# Shaping a minibinder for an Enterobacterales adhesin

The target is an adhesin from Enterobacterales, possibly a single domain of it.

Target sequence: MLAGIILPGKKVPNVSTGIISESVAFSTKQLDKKFKHAADFDVTTTRKNGDTIAEYQTAIKSHLDNKTTYEHGTYLLVPESKVFFNPQTNNVVVVDKSGNFVSGWKLDPQTKQYENFINNGTLR

Starting binder: SEEELERLEEEIEELEAYLAFFEENIIILKVDLEAALGAGDKKGIRSARNALAIFRNMKAKAKKKIREKRALQ

This is the structural model for those sequences.
Amino acid sequence: MLAGIILPGKKVPNVSTGIISESVAFSTKQLDKKFKHAADFDVTTTRKNGDTIAEYQTAIKSHLDNKTTYEHGTYLLVPESKVFFNPQTNNVVVVDKSGNFVSGWKLDPQTKQYENFINNGTLR
Amino acid sequence: SEEELERLEEEIEELEAYLAFFEENIIILKVDLEAALGAGDKKGIRSARNALAIFRNMKAKAKKKIREKRALQ
Repeated sequence: MLAGIILPGKKVPNVSTGIISESVAFSTKQLDKKFKHAADFDVTTTRKNGDTIAEYQTAIKSHLDNKTTYEHGTYLLVPESKVFFNPQTNNVVVVDKSGNFVSGWKLDPQTKQYENFINNGTLR
Repeated sequence: SEEELERLEEEIEELEAYLAFFEENIIILKVDLEAALGAGDKKGIRSARNALAIFRNMKAKAKKKIREKRALQ
């Protein structure tokens, strides 16, 4: 079976398309709600307004479209979600089954949760 | 059955696409690591080494899965 490698349906990795972010819908409300994670994506301000929310959205799009980012695993709290992981930054972005941005944050590589995510595709 | 063989072929094609992605990134990351070493960029070195370790592991797993699936054909 494909245990140990999490494959998204019939999609190829981000090697041939290069623009994952175009298939993801962003809502201002969700970006506002999840802005607490913006620092993980190098958004240096804590001030929330239209400009900084746009900056956060741009940072998430840059993560999704990074050539090293690939689809790996599912976030257990969001059924049928997809996780887009970058092993250079240890950042993840979670997209629900309808294609909506849910959240993103930096994983801690010194945790058992990280090891389980890497090996089994189970994000908690 | 013929349906099982077709599904197996699709799974192999998907694994081969992932394998190509991992192989391309390993090449790129080796270049990034050399550049980071030359610049003394400690964060870049650690980042590239972490990513290389993960992609080499994923490459090995994909290759093993391809071999196993081809043996069923």

Every structure and binding outcome here is computed, so read each as a plausible guess from a prediction model rather than a measurement.

## The second helix

What does p.Asn50Ala do in the binder's second helix?

Result: Predicted affinity falls sharply, and the starting design remains the parent, the best design so far. Binder Asn50 hydrogen-bonds to the backbone of target Pro87. Alanine's side chain cannot do this, which may be why the candidate has no reliable placement on the target.

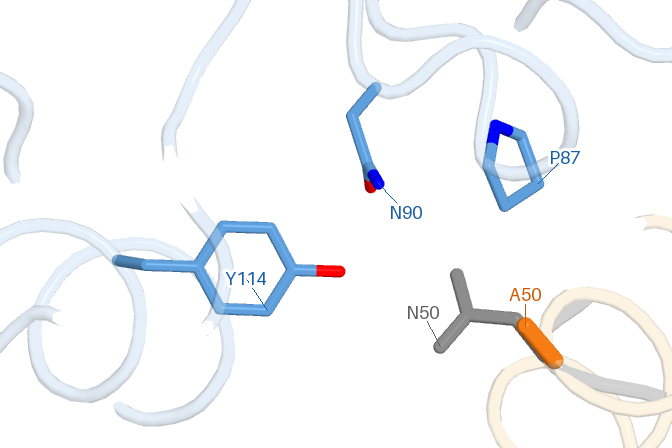
The p.Asn50Ala site, with the old side chain in gray, the new one in orange, and target Pro87, Asn90 and Tyr114 in blue. Only one of the repeated predictions is pictured each time, with dashes for its possible hydrogen bonds; the text follows the consensus of the predictions, so the two can differ.

How does p.Met58Gln fare, two turns along?

Result: This candidate is predicted to bind much more tightly and becomes the parent. Methionine only grazes target Tyr70 and Ile118, whereas glutamine hydrogen-bonds to the Ile118 backbone. An amide on a side chain of similar length seems to turn a loose contact into a specific one.

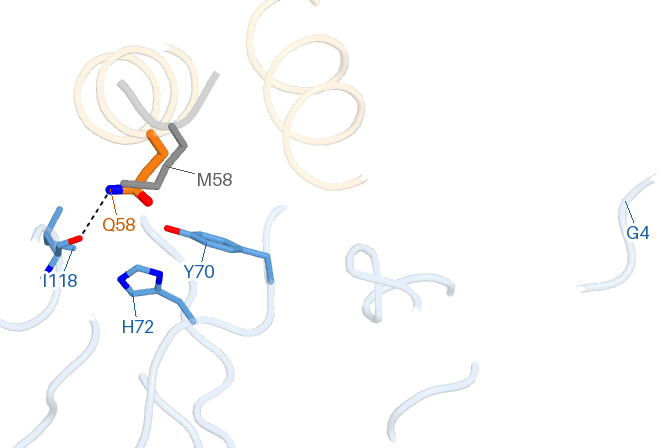
The p.Met58Gln change with target Tyr70, His72 and Ile118.

What about p.Ser47Asn, earlier in the same helix?

Result: Predicted affinity falls, so serine stays. In the parent it just brushes target Pro87 and Gln88. Asparagine rests against Gln88, but binder Asn50 loses a hydrogen bond to target Asn90, and binder Ile54 trades target Phe85 for Ile118. The added contact may not repay the disturbance nearby.

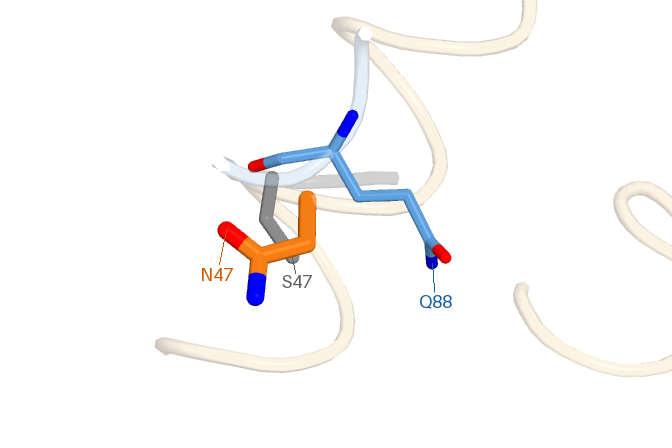
The p.Ser47Asn change beside target Gln88.

And p.Ala48Lys, next door?

Result: Predicted affinity is essentially unchanged, and the change is not kept. Alanine has no consistent partner, while lysine hydrogen-bonds to target Gln88 and binder Ile54 gains contact with target Ile118. A hydrogen bond from a flexible side chain may offer little over one to water.

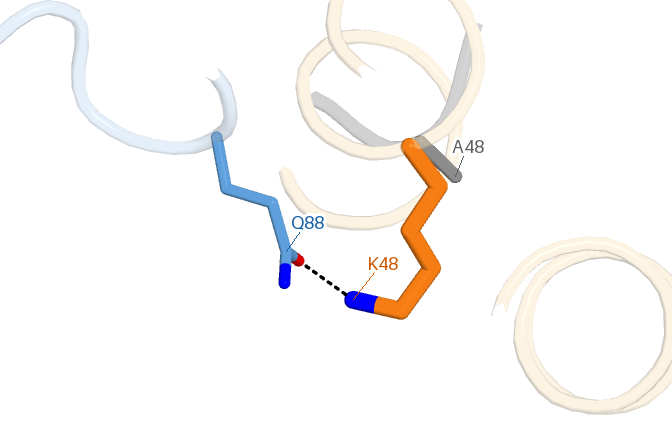
The p.Ala48Lys change beside target Gln88.

## The first helix

What follows from p.Phe21Ala, in the binder's first helix?

Result: The candidate is predicted to bind far more weakly and is dropped. The phenyl ring lies against target Asn14, Thr68 and Tyr70, while alanine makes no lasting contact. The binder shifts, losing hydrogen bonds from its Tyr18, Asn50 and Gln58, which suggests the ring helps position both helices.

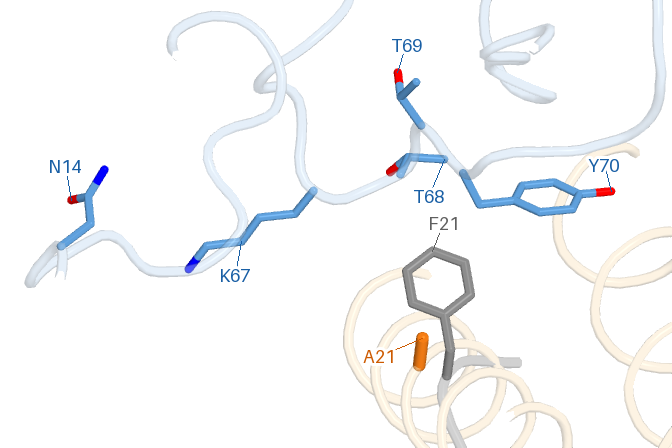
The p.Phe21Ala change with target Asn14, Thr68 and Tyr70.

How does p.Tyr18Trp compare, one turn earlier?

Result: Predicted affinity falls steeply, and tyrosine stays. Both rings touch target Pro13 and Tyr70, but only tyrosine hydrogen-bonds to the backbone of target Glu71. Binder Gln58 and Lys61 also lose their bonds to target Ile118 and Asn119, despite new contacts elsewhere. Aromatic packing alone appears insufficient here.

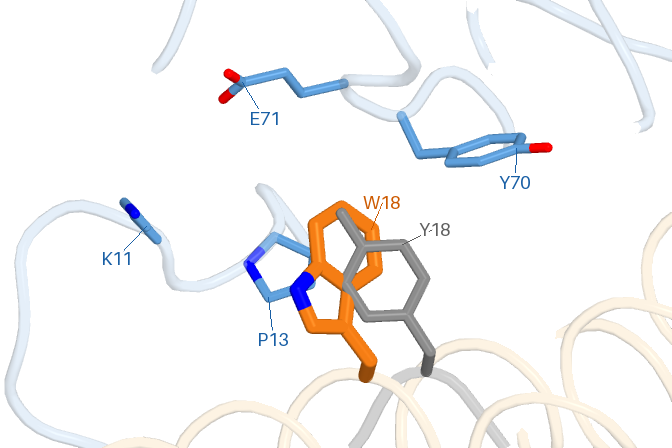
The p.Tyr18Trp change with target Pro13, Tyr70 and Glu71.

What happens with p.Glu14Met, another turn back?

Result: Binding is predicted to weaken, so the parent stands. Glutamate skims target Pro13, and methionine skims target Leu2 instead. These faint contacts do not explain the loss.

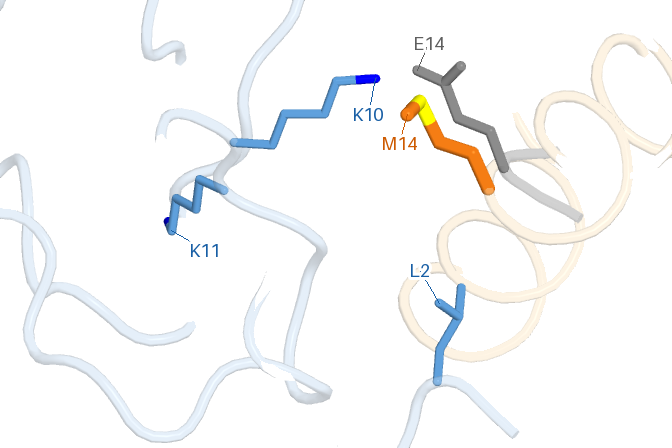
The p.Glu14Met change with target Leu2, Lys10 and Lys11.

## Packing across both helices

What does p.Ile54Met do in the second helix?

Result: Predicted affinity falls a long way, and isoleucine stays. It nestles against target Phe85, Pro87 and Tyr114, whereas the methionine candidate has no dependable bound arrangement. Both residues are hydrophobic, so methionine's longer, unbranched shape is the likely problem.

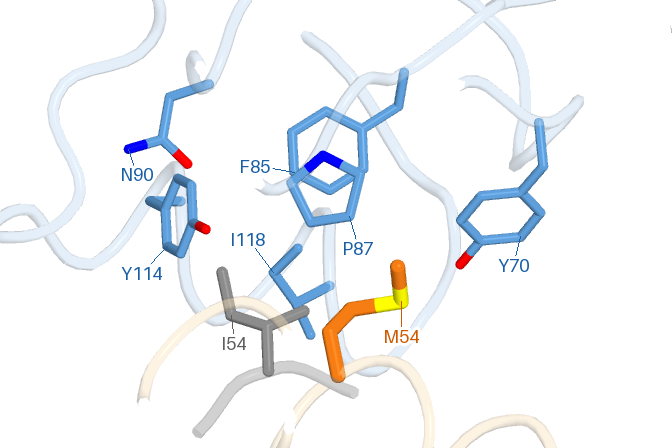
The p.Ile54Met change with target Phe85, Pro87, Tyr114 and Ile118.

How does the first helix take p.Phe22Ile?

Result: This candidate is predicted to bind much more weakly and is set aside. Binder Phe22 leans on target Tyr70, and with isoleucine the binder's placement becomes uncertain. A branched aliphatic group probably cannot reproduce the fit between two aromatic rings.

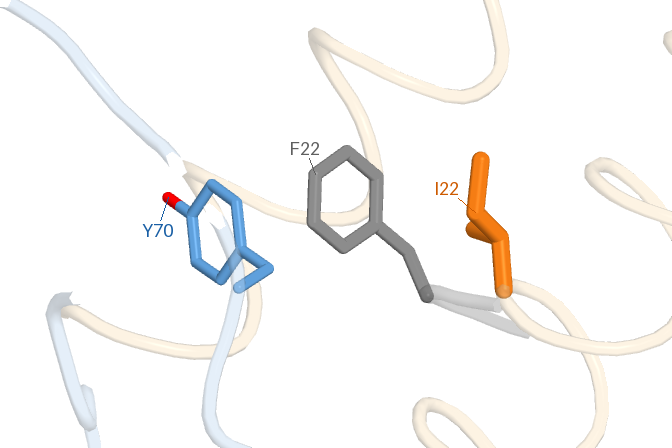
The p.Phe22Ile change beside target Tyr70.

What comes of p.Ala51Val, in the second helix?

Result: Predicted affinity drops sharply, so alanine remains. Either residue touches target Pro87 and Gln88. With valine, however, binder Asn50 loses its hydrogen bonds to target Pro87 and Asn90, and binder Leu29 leaves target Gln88. The extra bulk plausibly holds this target loop away from its other partners.

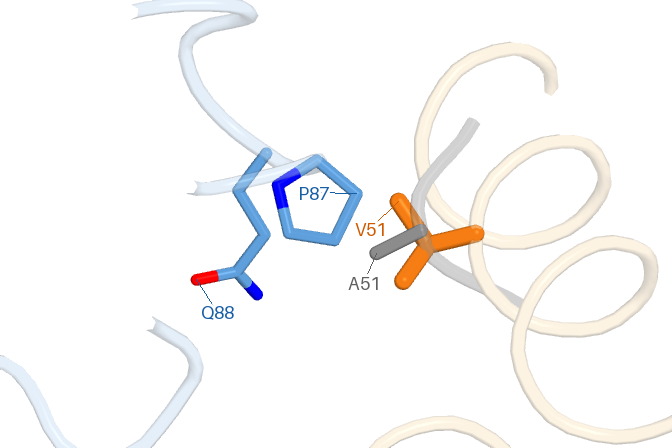
The p.Ala51Val change with target Pro87 and Gln88.

Back in the first helix, what about p.Tyr18Lys?

Result: The candidate is predicted to bind more weakly and is not kept. Lysine finds no stable partner, giving up tyrosine's contacts with target Pro13, Tyr70 and Glu71. The binder moves, and its Lys61 loses the bond to target Asn119. A flexible chain seems a poor substitute for a rigid, hydroxyl-tipped ring.

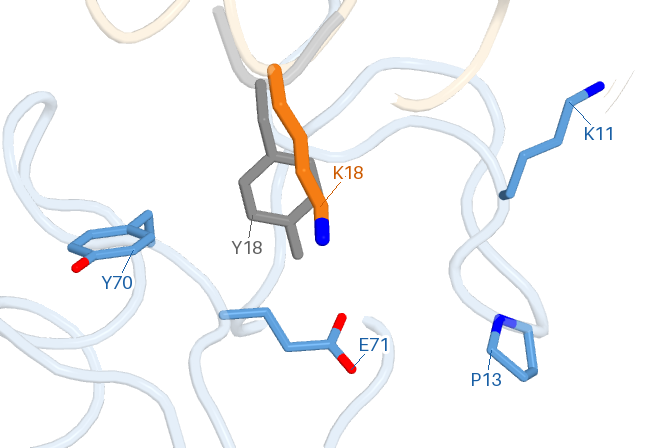
The p.Tyr18Lys change with target Pro13, Tyr70 and Glu71.

And p.Phe22Trp, one turn along?

Result: Predicted affinity falls heavily, leaving the parent in place. Tryptophan fails to keep phenylalanine's contact with target Tyr70. The binder repositions, its Tyr18 and Gln58 lose their backbone hydrogen bonds to the target, and its Phe21 leaves target Thr68. Taken with isoleucine, this suggests the site needs phenylalanine's particular size and shape.

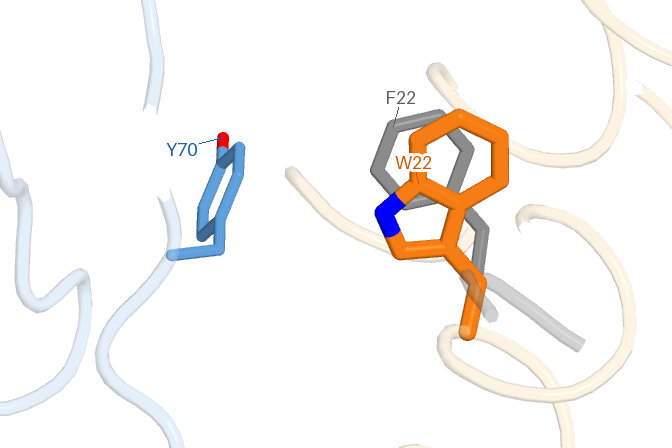
The p.Phe22Trp change beside target Tyr70.

## Side chains facing the target backbone

What is the effect of p.Asn50Leu, in the second helix?

Result: Binding is predicted to be far weaker, and asparagine stays. In this parent it hydrogen-bonds to the target's Pro87 backbone and to Asn90. Leucine is similar in size but nonpolar and, like alanine, yields no convincing complex. The amide is probably what matters.

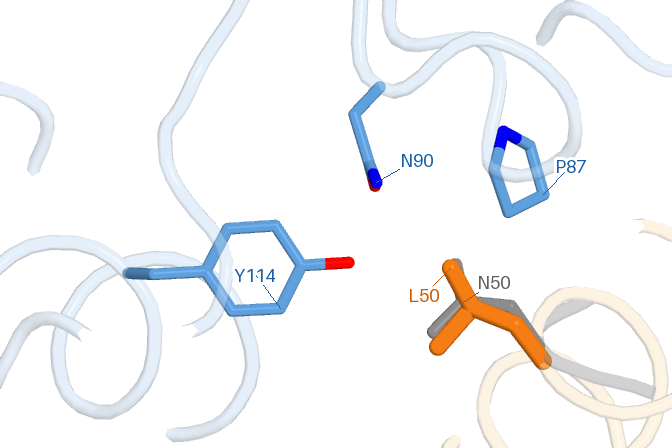
The p.Asn50Leu change with target Pro87, Asn90 and Tyr114.

How does p.Gln58Asn fare in the same helix?

Result: Predicted affinity falls greatly, so glutamine is retained. The shorter amide bonds to target Tyr70 instead of the Ile118 backbone. The binder shifts, and although its Asn25 gains a bond to target Thr68, its Tyr18, Phe21 and Phe22 all lose contacts. Considering methionine too, this position appears to need both reach and polarity.

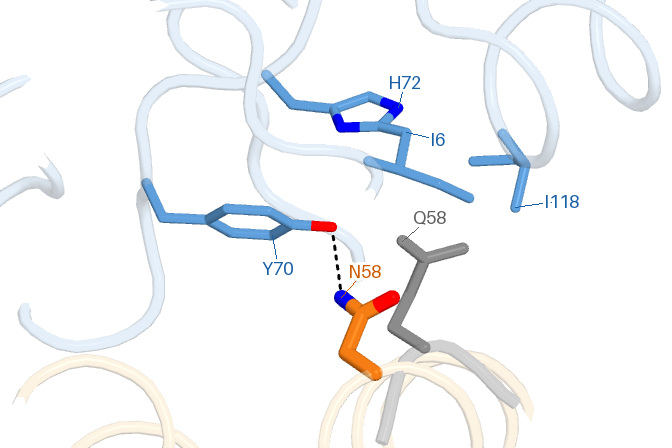
The p.Gln58Asn change with target Tyr70, His72 and Ile118.

What does p.Tyr18Gly do in the first helix?

Result: The candidate is predicted to bind much more weakly and is discarded. Tyrosine's packing and its bond to target Glu71 give way to a glancing contact with target Gly9. The binder moves, and its Gln58 loses the bond to target Ile118. Glycine may also loosen the helix.

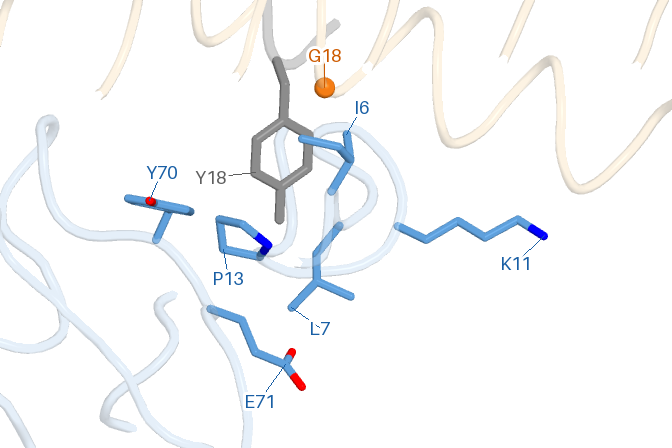
The p.Tyr18Gly change with target Pro13, Tyr70 and Glu71.

What about p.Asn25Gln, two turns along?

Result: Predicted affinity rises, and this candidate becomes the parent. Asparagine simply rests against target Thr68, while glutamine hydrogen-bonds to it and to the backbone of target Lys67. The extra methylene likely brings the amide within better reach. Packing also rearranges around binder Tyr18, Phe21 and Ile54, so the new bonds may not be the whole explanation.

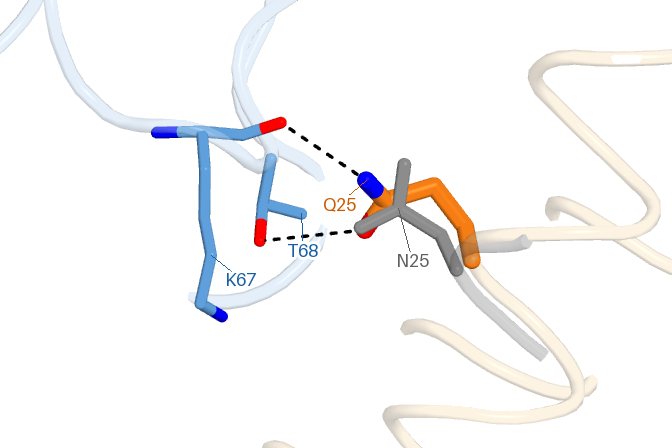
The p.Asn25Gln change with target Lys67 and Thr68.

## Around target Pro87 and Gln88

What happens with p.Leu29Phe, further along the first helix?

Result: Predicted affinity holds about level, and leucine stays. Phenylalanine keeps leucine's contact with target Gln88 and adds Thr68. Meanwhile, binder Phe21 trades target Pro13 for Thr68, and binder Glu14 and Tyr18 lose touch with target Lys11. The gains and losses may cancel.

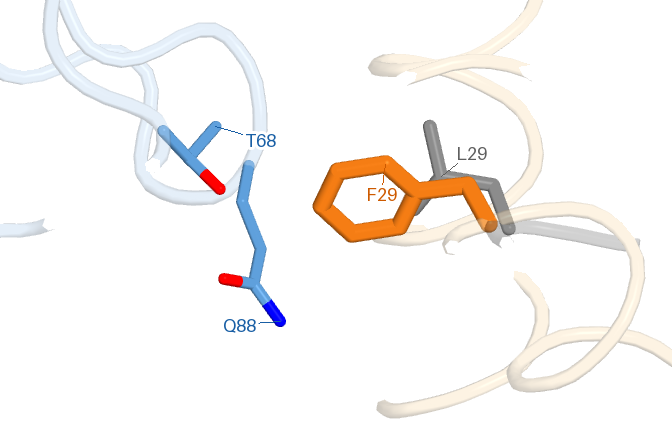
The p.Leu29Phe change with target Thr68 and Gln88.

How does the second helix take p.Ile54Val?

Result: This candidate is predicted to bind more tightly and is kept. Valine preserves isoleucine's packing against target Pro87 and Ile118 but gives up Tyr114. In the resulting complex, binder Asn50 hydrogen-bonds to that tyrosine. Given methionine's outcome, a compact, branched side chain seems to fit best, perhaps by leaving its neighbor room.

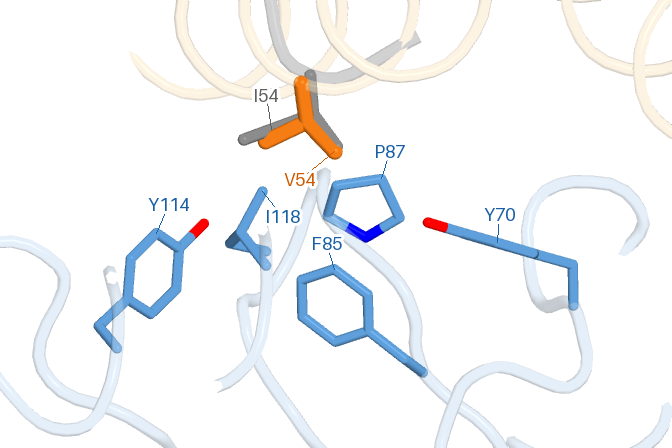
The p.Ile54Val change with target Pro87, Tyr114 and Ile118.

## The whole interface

The best design overall carries p.Asn25Gln/p.Ile54Val/p.Met58Gln. It is predicted to bind much more tightly than the starting binder, with a confidently modeled interface.

Final binder: SEEELERLEEEIEELEAYLAFFEEQIIILKVDLEAALGAGDKKGIRSARNALAVFRNQKAKAKKKIREKRALQ

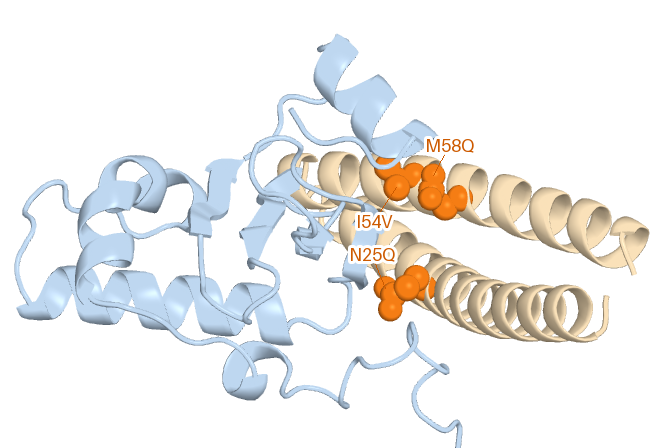
The final complex, with the target in pale blue, the binder in pale orange, and side chains that differ from the start as orange spheres.

The predictions favor an aromatic cluster around target Tyr70, formed by binder Tyr18, Phe21, Phe22 and the untested Phe55. Binder position 18 does best as tyrosine, which also bonds to the backbone of target Glu71, and positions 21 and 22 do best as phenylalanine among the residues tried.

They also favor amides of the right length facing the target backbone: binder Gln25 for target Lys67, Asn50 for Pro87, and Gln58 for Ile118. Against target Pro87, compact hydrophobic residues are preferred, with alanine at binder position 51 and valine at 54.

The changes to avoid, by these predictions, are replacing the first helix's interface rings, putting bulkier or longer side chains at binder positions 47, 51 or 54, removing the amide at 50, shortening it at 58, and placing methionine at 14. An added contact, as at binder position 29 or 48, does not by itself raise predicted affinity, so each change is best judged by its effect on the whole interface.